# Computed Binding Effects of Mutations in an Antibody Fv against a DUF2845 Domain-Containing Protein

The target was a DUF2845 domain-containing protein from *Aliiglaciecola*, possibly one domain of the full sequence.

Target sequence: MVFNFKRKCILGLCLIFSAGSAYADSMRCGSKLIKTGDSTIDVLLKCGDPNYKEDLSKHQKKHTRVNVERHLYKREKGQLQKILVFHDGVLVEIQNGPRN

Starting antibody Fv, heavy and light variable chains: VH: QVQLVQSGAEVKKPGSSVKVSCKASGGSFRISTISWVRQAPGQGLEWMGSILPVFDMTNYAQKFQGRVTITADESTSTAYMELSSLRSEDTAVYYCARGITASGDHWGQGTLVTVSS VL: DIQMTQSPSSVSASVGDRVTITCRASQGISISVNWYQQKPGKAPKLLIYAAYFLQSGVPSRFSGSGSGTDFTLTISSLQPEDFATYYCQQLSSGRTFGQGTKVEIK

A model of the two together, with the target as the first chain:
Amino acid sequence: MVFNFKRKCILGLCLIFSAGSAYADSMRCGSKLIKTGDSTIDVLLKCGDPNYKEDLSKHQKKHTRVNVERHLYKREKGQLQKILVFHDGVLVEIQNGPRN
Amino acid sequence: QVQLVQSGAEVKKPGSSVKVSCKASGGSFRISTISWVRQAPGQGLEWMGSILPVFDMTNYAQKFQGRVTITADESTSTAYMELSSLRSEDTAVYYCARGITASGDHWGQGTLVTVSS
Amino acid sequence: DIQMTQSPSSVSASVGDRVTITCRASQGISISVNWYQQKPGKAPKLLIYAAYFLQSGVPSRFSGSGSGTDFTLTISSLQPEDFATYYCQQLSSGRTFGQGTKVEIK
């Protein structure tokens, strides 16, 4: 992933410094990459325990029960926090949270 | 059950702004992602942006960055989308959608915004 | 943003036919794809999320597959209520829709 801050600095005319944020959503832990489709165990082995977990299964419609969990990873100071949504132990969405 | 009710149709002049509301009922507003998607006449779907109210966290489509503002009021369970500097090509039906994921499992009825001189 | 190229743009089919619609992403997006159905004058309806998870209340004749860049929505036996326009959407970077596939009665 190329992080290009140099493009932002031409007299404010370079409003493209966030172009790097157009890359696919993922979470990196050391050399390991988390993508949608990973299992809960895959994420645990690659990234360790999340800072917080939520069980959202109770927000399902009465006639369908899918185990839904939402995990928060705070990350390093200054990084965007990551919100991981799991359905039946499969990572289905990675969202950015507030900056740590 | 869960319902999303949007504000009524609007007719706007070029250069003005429009603010569309989306009132959710049936709970879970705070923890649900609310997304805004528009559809110009005879055209496909276009995602504009999303908000997660619990974190007040917004994500905007690059095309609309700088023109769109999405907000949420937890006390009224209402999300808002404001689009500024309107042009004729902004004529569309504007939808809100709700879900635990940004994908949305419930949709509002749509709000027609017509931009004409 | 990631482009989603959907094909075909339309298909004529009869009740009982198997219908297959594909989307190709301009870059890898793992399983971050949704499929929607839309009928004229109505809001879209979510069918499939995360490439292959069936949304609650959606008939089992709908299925999704794919990972990476190539994704497929399949209707195993087309029913009269399935004549509609179908959209894929990527959720990996931005939330870009494909241009749609209109399924019409033959």

All structures and binding effects reported here were inferred by computation, not observed by experiment. Residues are numbered sequentially along each chain, not by an antibody scheme.

## Heavy Phe55→Ile with Light Ser30→Asp, Ile31→Val and Ser32→Ala

The binder with heavy Phe55→Ile and light Ser30→Asp, Ile31→Val and Ser32→Ala was predicted to underperform the working design by a wide margin, so the starting design was retained. Heavy Phe55 had packed on the target's Ile83 and Pro98, while light Ser30, Ile31 and Ser32 had all hydrogen-bonded to its Thr36. The mutant had no reliable modelled placement, so its new contacts could not be read. Ala32 lacks the hydroxyl of Ser, which may have contributed.

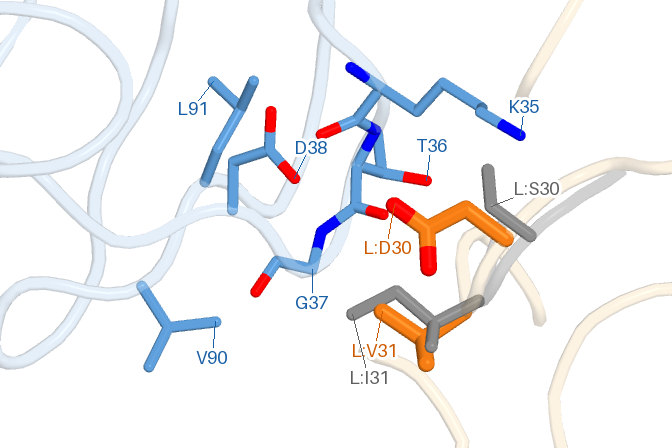
Light Ile31→Val and Ser30→Asp, laid onto the earlier design's pose, near target Lys35, Thr36 and Gly37; the old side chains are gray, the new ones orange and the target's residues blue. Each close-up shows one of several predicted models, with close polar atoms joined by dashes; the text goes by what most predictions agree on, which may be fewer bonds.

## Heavy Ser32→Asp, Val54→Ile and Met57→Asn

Looking at heavy Ser32→Asp, Val54→Ile and Met57→Asn, the predicted binding verdict was favorable, and this mutant became the working design. Met57 had packed on the target's Gly97 and Pro98. Asn57 kept that packing and its side chain added a hydrogen bond to the backbone of Asn96, as did the unchanged heavy Asn59. The polar amide of Asn probably suited this exposed backbone better than Met did. Asp32 made no steady contact, and Ile54 only grazed Glu54 and Arg70.

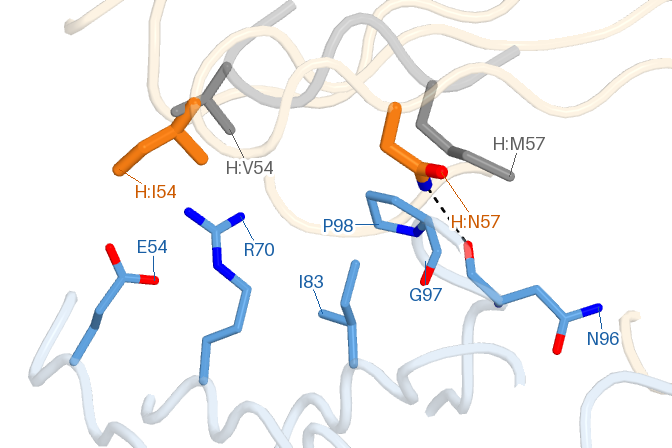
Heavy Met57→Asn and Val54→Ile near target Glu54, Arg70, Asn96, Gly97 and Pro98.

## Light Ile31→Tyr, Ala50→Ile and Ser93→Ile

The outcome of light Ile31→Tyr, Ala50→Ile and Ser93→Ile was a large predicted loss of binding to the target, and the working design stood. Ile31 had packed on the target's Thr36 and Gly37, Ala50 on Val92 and Ser93 on Ala24. No trustworthy pose emerged for the mutant. The extra bulk at position 50 may have been hard to fit against Val92, although the three mutations were not separated.

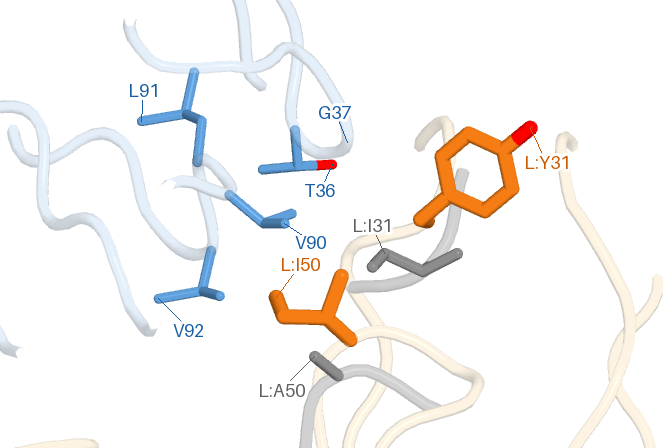
Light Ile31→Tyr and Ala50→Ile near target Thr36, Gly37, Val90 and Val92.

## Heavy Asn57→Ser and Asn59→Ser with Light Tyr49→His and Phe53→Asn

With heavy Asn57→Ser and Asn59→Ser and light Tyr49→His and Phe53→Asn on the binder, predicted binding was down versus the working design, which was not replaced. Ser57 kept its hydrogen bond to the backbone of the target's Asn96 but lost Pro98. Ser59 merely grazed Asn96, perhaps because Ser is shorter than Asn. His49 hydrogen-bonded to Thr64 and His87, and Asn53 exchanged Val90 for Val66. The whole pose shifted, so no single mutation could be blamed.

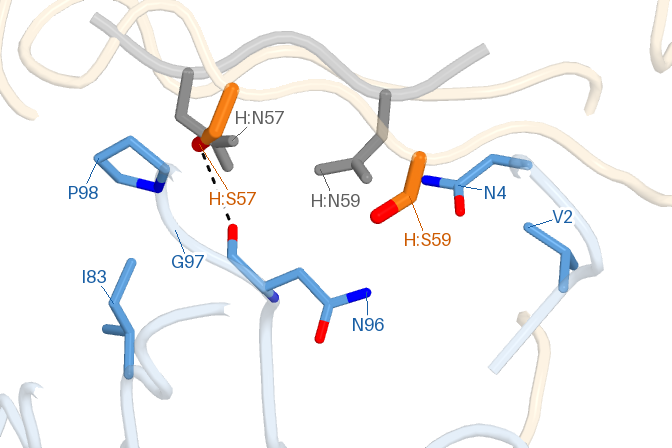
Heavy Asn57→Ser and Asn59→Ser near target Asn96, Gly97 and Pro98.

## Heavy Leu52→Phe, Phe55→Ile and Asn57→Thr with Light Ser32→Val

The binder with heavy Leu52→Phe, Phe55→Ile and Asn57→Thr and light Ser32→Val was predicted to fall far short of the working design, which remained in place. The mutations replaced Leu52 on the target's Arg70, Phe55 on Ile83, Asn57 at Asn96 to Pro98, and light Ser32 at Thr36. The modelled complex was too uncertain to show what replaced these contacts. Val32 has no polar side-chain group with which to hydrogen-bond to Thr36, a plausible part of the loss.

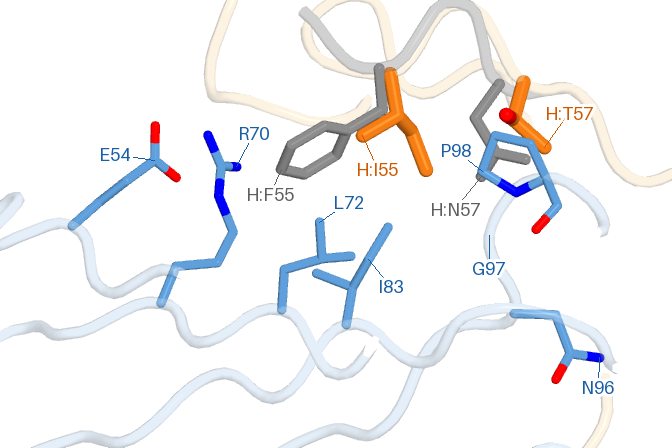
Heavy Asn57→Thr and Phe55→Ile, laid onto the earlier design's pose, near target Ile83, Asn96, Gly97 and Pro98.

## Heavy Phe55→Thr and Asn59→Thr with Light Phe53→Trp

Looking at heavy Phe55→Thr and Asn59→Thr with light Phe53→Trp, the predicted binding verdict was strongly unfavorable, and the working design was kept. Heavy Phe55 had packed on the target's Ile83, heavy Asn59 had hydrogen-bonded to the backbone of Asn96, and light Phe53 had packed on Val90. None of the replacements could be placed with confidence. Thr55 is smaller and more polar than Phe, probably a poor match for Ile83.

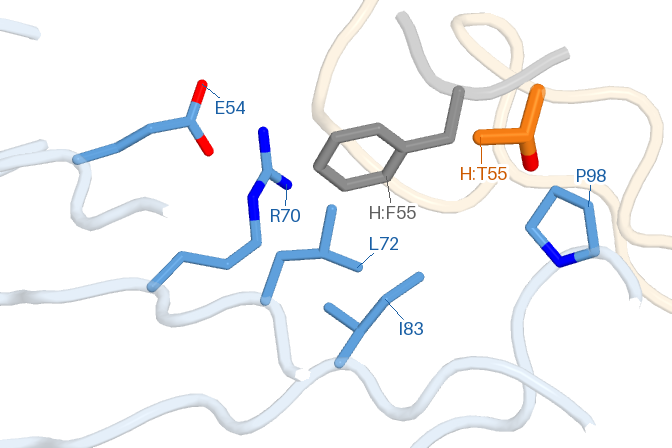
Heavy Phe55→Thr, laid onto the earlier design's pose, near target Leu72, Ile83 and Pro98.

## Heavy Ser28→Asp and Asn57→Met with Light Arg95→Tyr

The outcome of heavy Ser28→Asp and Asn57→Met with light Arg95→Tyr was a predicted loss of binding to the target, and the working design was unchanged. Met57, the starting residue, packed on Ile83, Gly97 and Pro98 but gave up the hydrogen bond to Asn96. Light Arg95 had formed salt bridges with the target's Asp25 and Glu93, whereas Tyr95 made only weak contacts. The missing positive charge may have mattered. Asp28 touched nothing steadily.

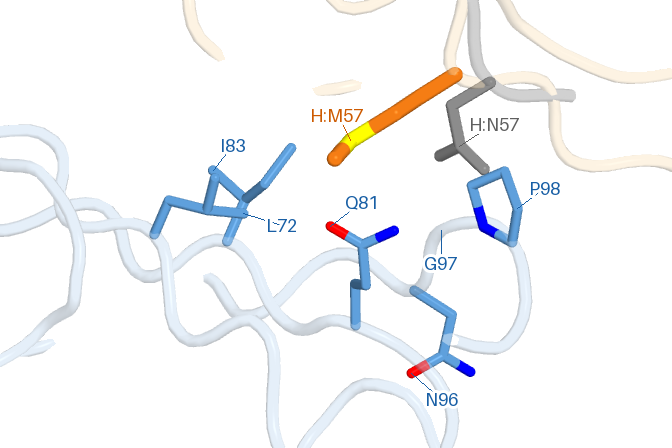
Heavy Asn57→Met near target Ile83, Asn96, Gly97 and Pro98.

## Heavy Phe55→Gln and Ala102→Lys with Light Ser32→Asn and Phe53→Ile

With heavy Phe55→Gln and Ala102→Lys and light Ser32→Asn and Phe53→Ile on the binder, predicted binding was far down versus the working design, which was carried on. The altered residues had covered the target's Ile83 (heavy Phe55), Glu93 (the backbone of heavy Ala102), Thr36 (light Ser32) and Val90 (light Phe53). The mutant's arrangement was not resolved. Polar Gln55 was probably ill suited to Ile83, but the others could have contributed equally.

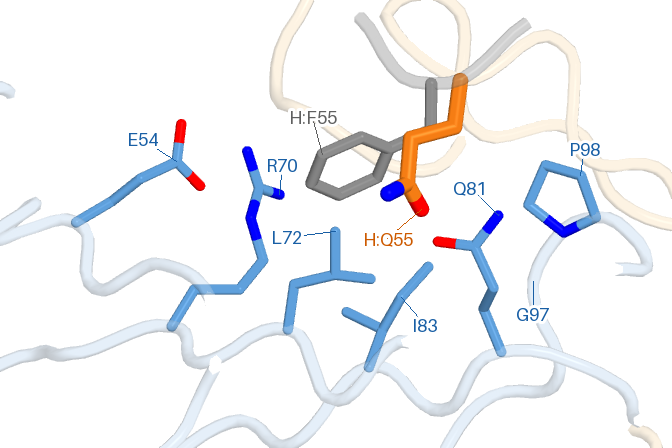
Heavy Phe55→Gln, laid onto the earlier design's pose, near target Leu72, Gln81, Ile83 and Pro98.

## Heavy Phe55→Tyr and Asn59→Met with Light Ile31→Ser

The binder with heavy Phe55→Tyr and Asn59→Met and light Ile31→Ser was predicted to bind much less well than the working design, which was not displaced. Tyr55 retained an aromatic ring, yet the mutant still lacked a dependable pose. Asn59 had hydrogen-bonded to the backbone of the target's Asn96, and light Ile31 had packed on Thr36 and Gly37. Met59 lacks the amide of Asn, which may have cost the contact with Asn96.

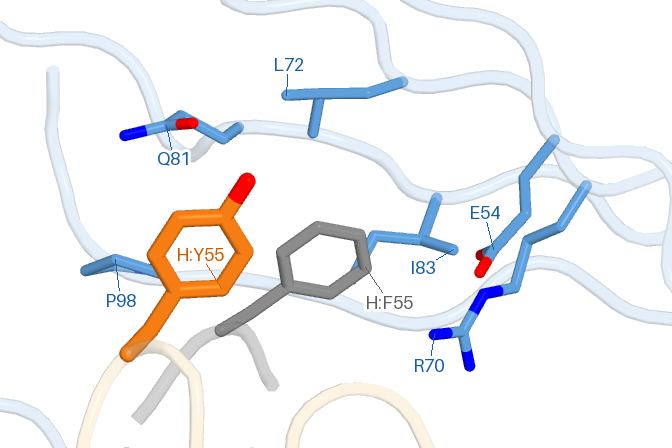
Heavy Phe55→Tyr near target Leu72, Gln81, Ile83 and Pro98.

## Heavy Pro53→Leu and Thr58→Pro with Light Ser56→Thr

Looking at heavy Pro53→Leu and Thr58→Pro with light Ser56→Thr, the predicted binding verdict was favorable, and this mutant became the working design. Only Thr56 gained a direct contact, packing on the target's Thr64. Leu53 and Pro58, like the residues they replaced, touched nothing steadily. Among unchanged heavy residues, Thr33 hydrogen-bonded to Gln95, Leu52 packed on Gln95, and Phe55 reached Gln81. The contacts did not show which mutation produced these gains.

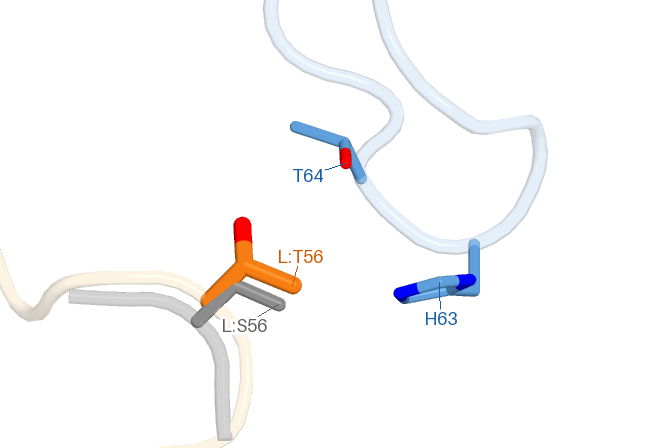
Light Ser56→Thr near target His63 and Thr64.

## Heavy Leu52→Ile and Phe55→Gly with Light Ser30→Thr and Ser93→Arg

The outcome of heavy Leu52→Ile and Phe55→Gly with light Ser30→Thr and Ser93→Arg was a large predicted loss of binding to the target, and the working design was preserved. Phe55 had by then packed on the target's Leu72, Gln81, Ile83, Gly97 and Pro98. Gly has no side chain with which to cover them, a likely contributor. Leu52 had packed on Gln95, while the two light-chain residues had made only marginal contacts. No replacement contacts could be assigned.

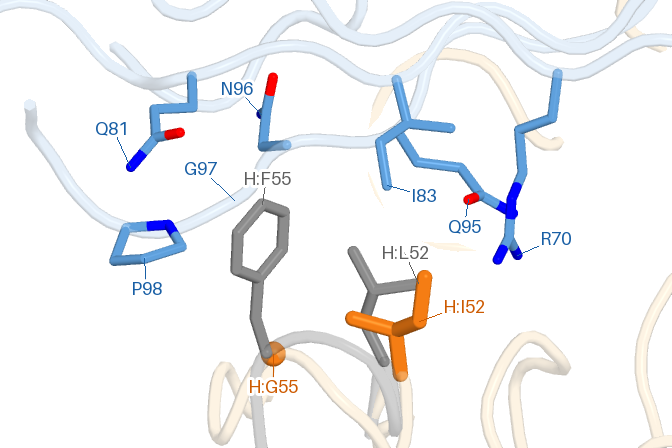
Heavy Phe55→Gly and Leu52→Ile, laid onto the earlier design's pose, near target Ile83, Gln95, Gly97 and Pro98.

## Heavy Ile31→Asp and Asn57→Val with Light Tyr49→Arg

With heavy Ile31→Asp and Asn57→Val and light Tyr49→Arg on the binder, predicted binding was down versus the working design, which was retained. Asp31 gained a salt bridge with the target's Arg70 but lost packing on His59 and sat near Glu54, whose like charge may have offset the gain. Val57 kept only Pro98. Arg49 still packed on His87 and Val92, without Tyr's hydrogen bond to His87.

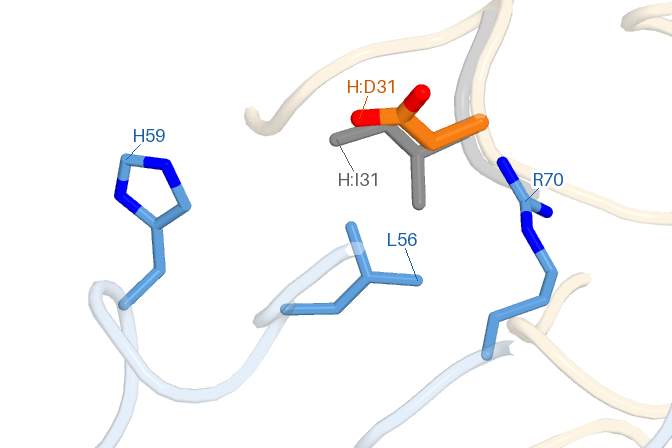
Heavy Ile31→Asp near target Leu56, His59 and Arg70.

## Heavy Ser28→Asn, Asn57→Gln and Ile100→Ser

The binder with heavy Ser28→Asn, Asn57→Gln and Ile100→Ser was predicted to underperform the working design, which continued unchanged. Ile100 had packed on the target's Leu56, and Ser100 made no steady contact, plausibly because it is smaller and more polar. Gln57 kept an amide but only skimmed Asn96 and Pro98. Asn28 lost Ser's faint contact with His59. A new hydrogen bond from the backbone of heavy Thr101 to His87 did not compensate.

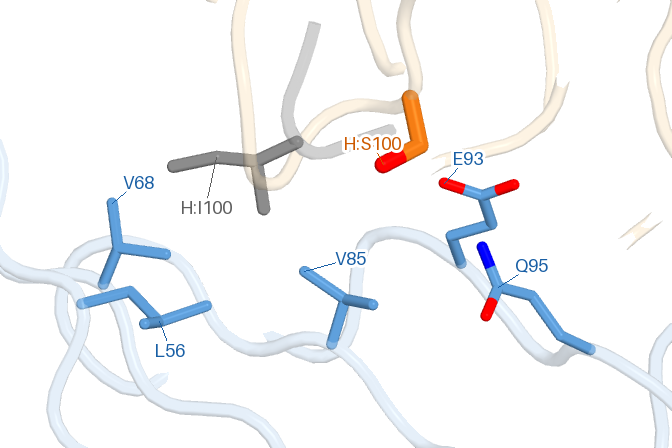
Heavy Ile100→Ser near target Leu56, Val68, Val85 and Gln95.

## Heavy Leu52→Ile with Light Ser30→Tyr and Phe53→Leu

Looking at heavy Leu52→Ile with light Ser30→Tyr and Phe53→Leu, the predicted binding verdict was unfavorable, and the working design was kept. Ile52 still packed on the target's Gln95, and Tyr30 gained packing on Tyr23 and Lys35. Light Phe53, however, had packed on Val90 and Val92, and Leu53 barely reached Val92. The loss of the aromatic ring may have outweighed the gains at position 30.

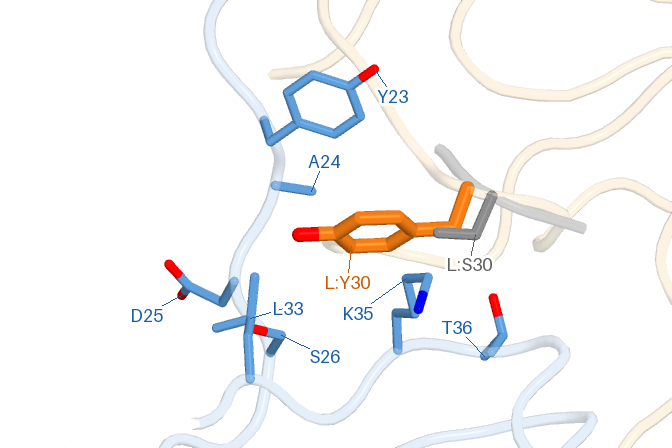
Light Ser30→Tyr near target Tyr23, Lys35 and Thr36.

## Heavy Ile31→Glu and Phe55→Ile with Light Ser32→Val

The outcome of heavy Ile31→Glu and Phe55→Ile with light Ser32→Val was a large predicted loss of binding to the target, and the working design survived. Ile31 had packed on the target's His59, Phe55 had covered the patch around Ile83, and light Ser32 had hydrogen-bonded to Thr36. The mutant's contacts could not be modelled convincingly. Ile55 is hydrophobic but not aromatic, so greasiness alone may not suffice there.

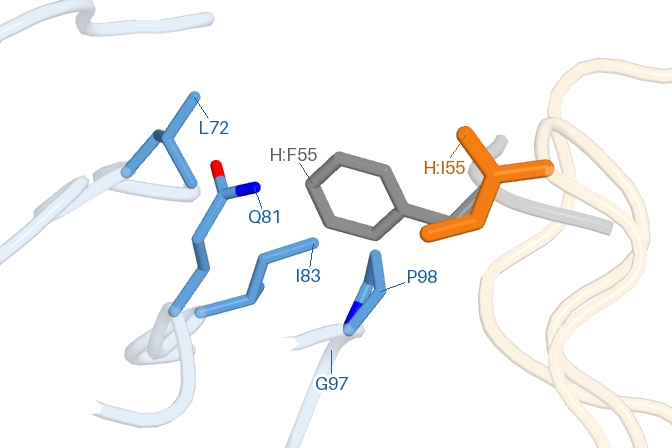
Heavy Phe55→Ile, laid onto the earlier design's pose, near target Leu72, Gln81, Ile83 and Pro98.

## Heavy Ser28→Ile with Light Gln55→Glu, Thr56→Ser and Leu91→Ser

With heavy Ser28→Ile and light Gln55→Glu, Thr56→Ser and Leu91→Ser on the binder, predicted binding was up versus the working design, and this mutant replaced it. Ile28 packed on the target's His59. Glu55 formed a salt bridge with Lys62, a natural pairing of opposite charges that probably helped. Ser56, the starting residue restored, packed on Lys62 and hydrogen-bonded to the backbone of His63. Ser91 made only faint contact with Asp25. Heavy Asp32, unchanged here, gained a salt bridge with Lys61.

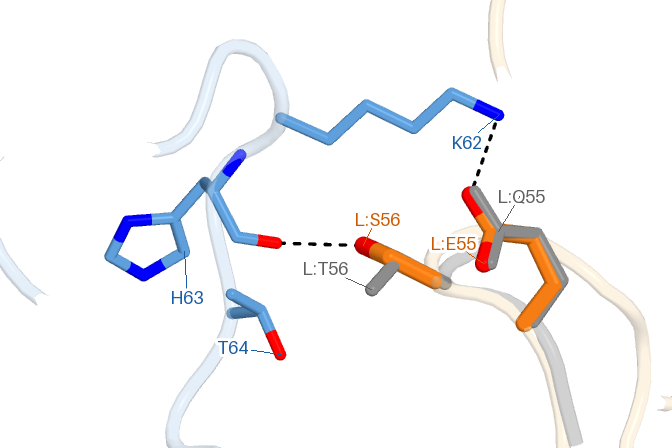
Light Thr56→Ser and Gln55→Glu near target Lys62, His63 and Thr64.

## Heavy Asn57→Tyr and Asn59→His with Light Ser93→Leu

The binder with heavy Asn57→Tyr and Asn59→His and light Ser93→Leu was predicted to match the working design, which was therefore left as it was. Tyr57 lost the hydrogen bond to the target's Asn96 but packed on Asn96, Gly97 and Pro98. His59 kept its hydrogen bond to the Asn96 backbone and added packing, while Leu93 packed on Ala24. These gains may have balanced the losses, including a light Ser32 backbone hydrogen bond to Thr36.

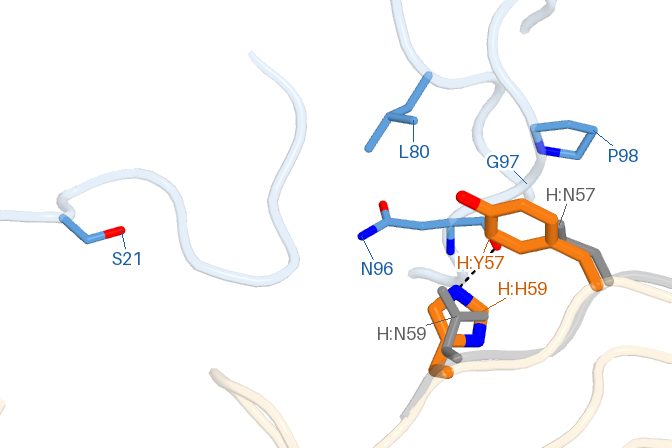
Heavy Asn57→Tyr and Asn59→His near target Asn96, Gly97 and Pro98.

## The Best Design

The best design overall was the mutant that introduced heavy Ile28 and light Glu55, Ser56 and Ser91. It was predicted to bind far better than the starting antibody.

Final sequence, heavy and light variable chains: VH: QVQLVQSGAEVKKPGSSVKVSCKASGGIFRIDTISWVRQAPGQGLEWMGSILLIFDNPNYAQKFQGRVTITADESTSTAYMELSSLRSEDTAVYYCARGITASGDHWGQGTLVTVSS VL: DIQMTQSPSSVSASVGDRVTITCRASQGISISVNWYQQKPGKAPKLLIYAAYFLESGVPSRFSGSGSGTDFTLTISSLQPEDFATYYCQQSSSGRTFGQGTKVEIK

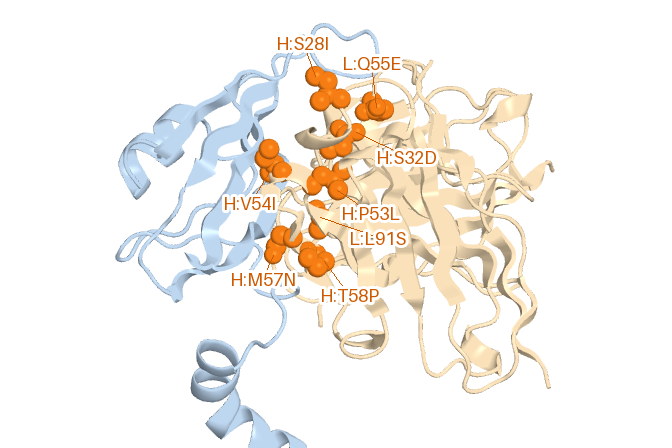
The whole final complex, with the target pale blue, the binder pale orange and the side chains that differ from the start shown as orange spheres.

## What This Target Wants from a Binder

The predictions favored Phe at heavy 55, over the target's Leu72, Ile83 and Pro98. Every mutant lacking it, including the one with Tyr, was predicted to be far worse, although other mutations always accompanied the change. At heavy 57 and 59, the predictions favored side chains that engage Asn96 to Pro98. Asn did so at both, and Tyr57 with His59 appeared equivalent as a pair; Ser, Thr and Met appeared in losing combinations at each position.

Elsewhere on the heavy chain, hydrophobic Ile was favored at 31 and 100, and acidic residues at 31 were best avoided near Glu54. On the light chain, the predictions favored Ser32 at Thr36, Tyr49 at His87, Phe53 over Val90 and Val92, and Arg95 opposite Glu93. Small Ala50 was also retained against Val92. Acidic residues suited the Lys61 and Lys62 region, as heavy Asp32 and light Glu55 illustrated.

Most mutations were tested in groups, so these preferences remain tentative, and whether any of the designs truly binds is unknown.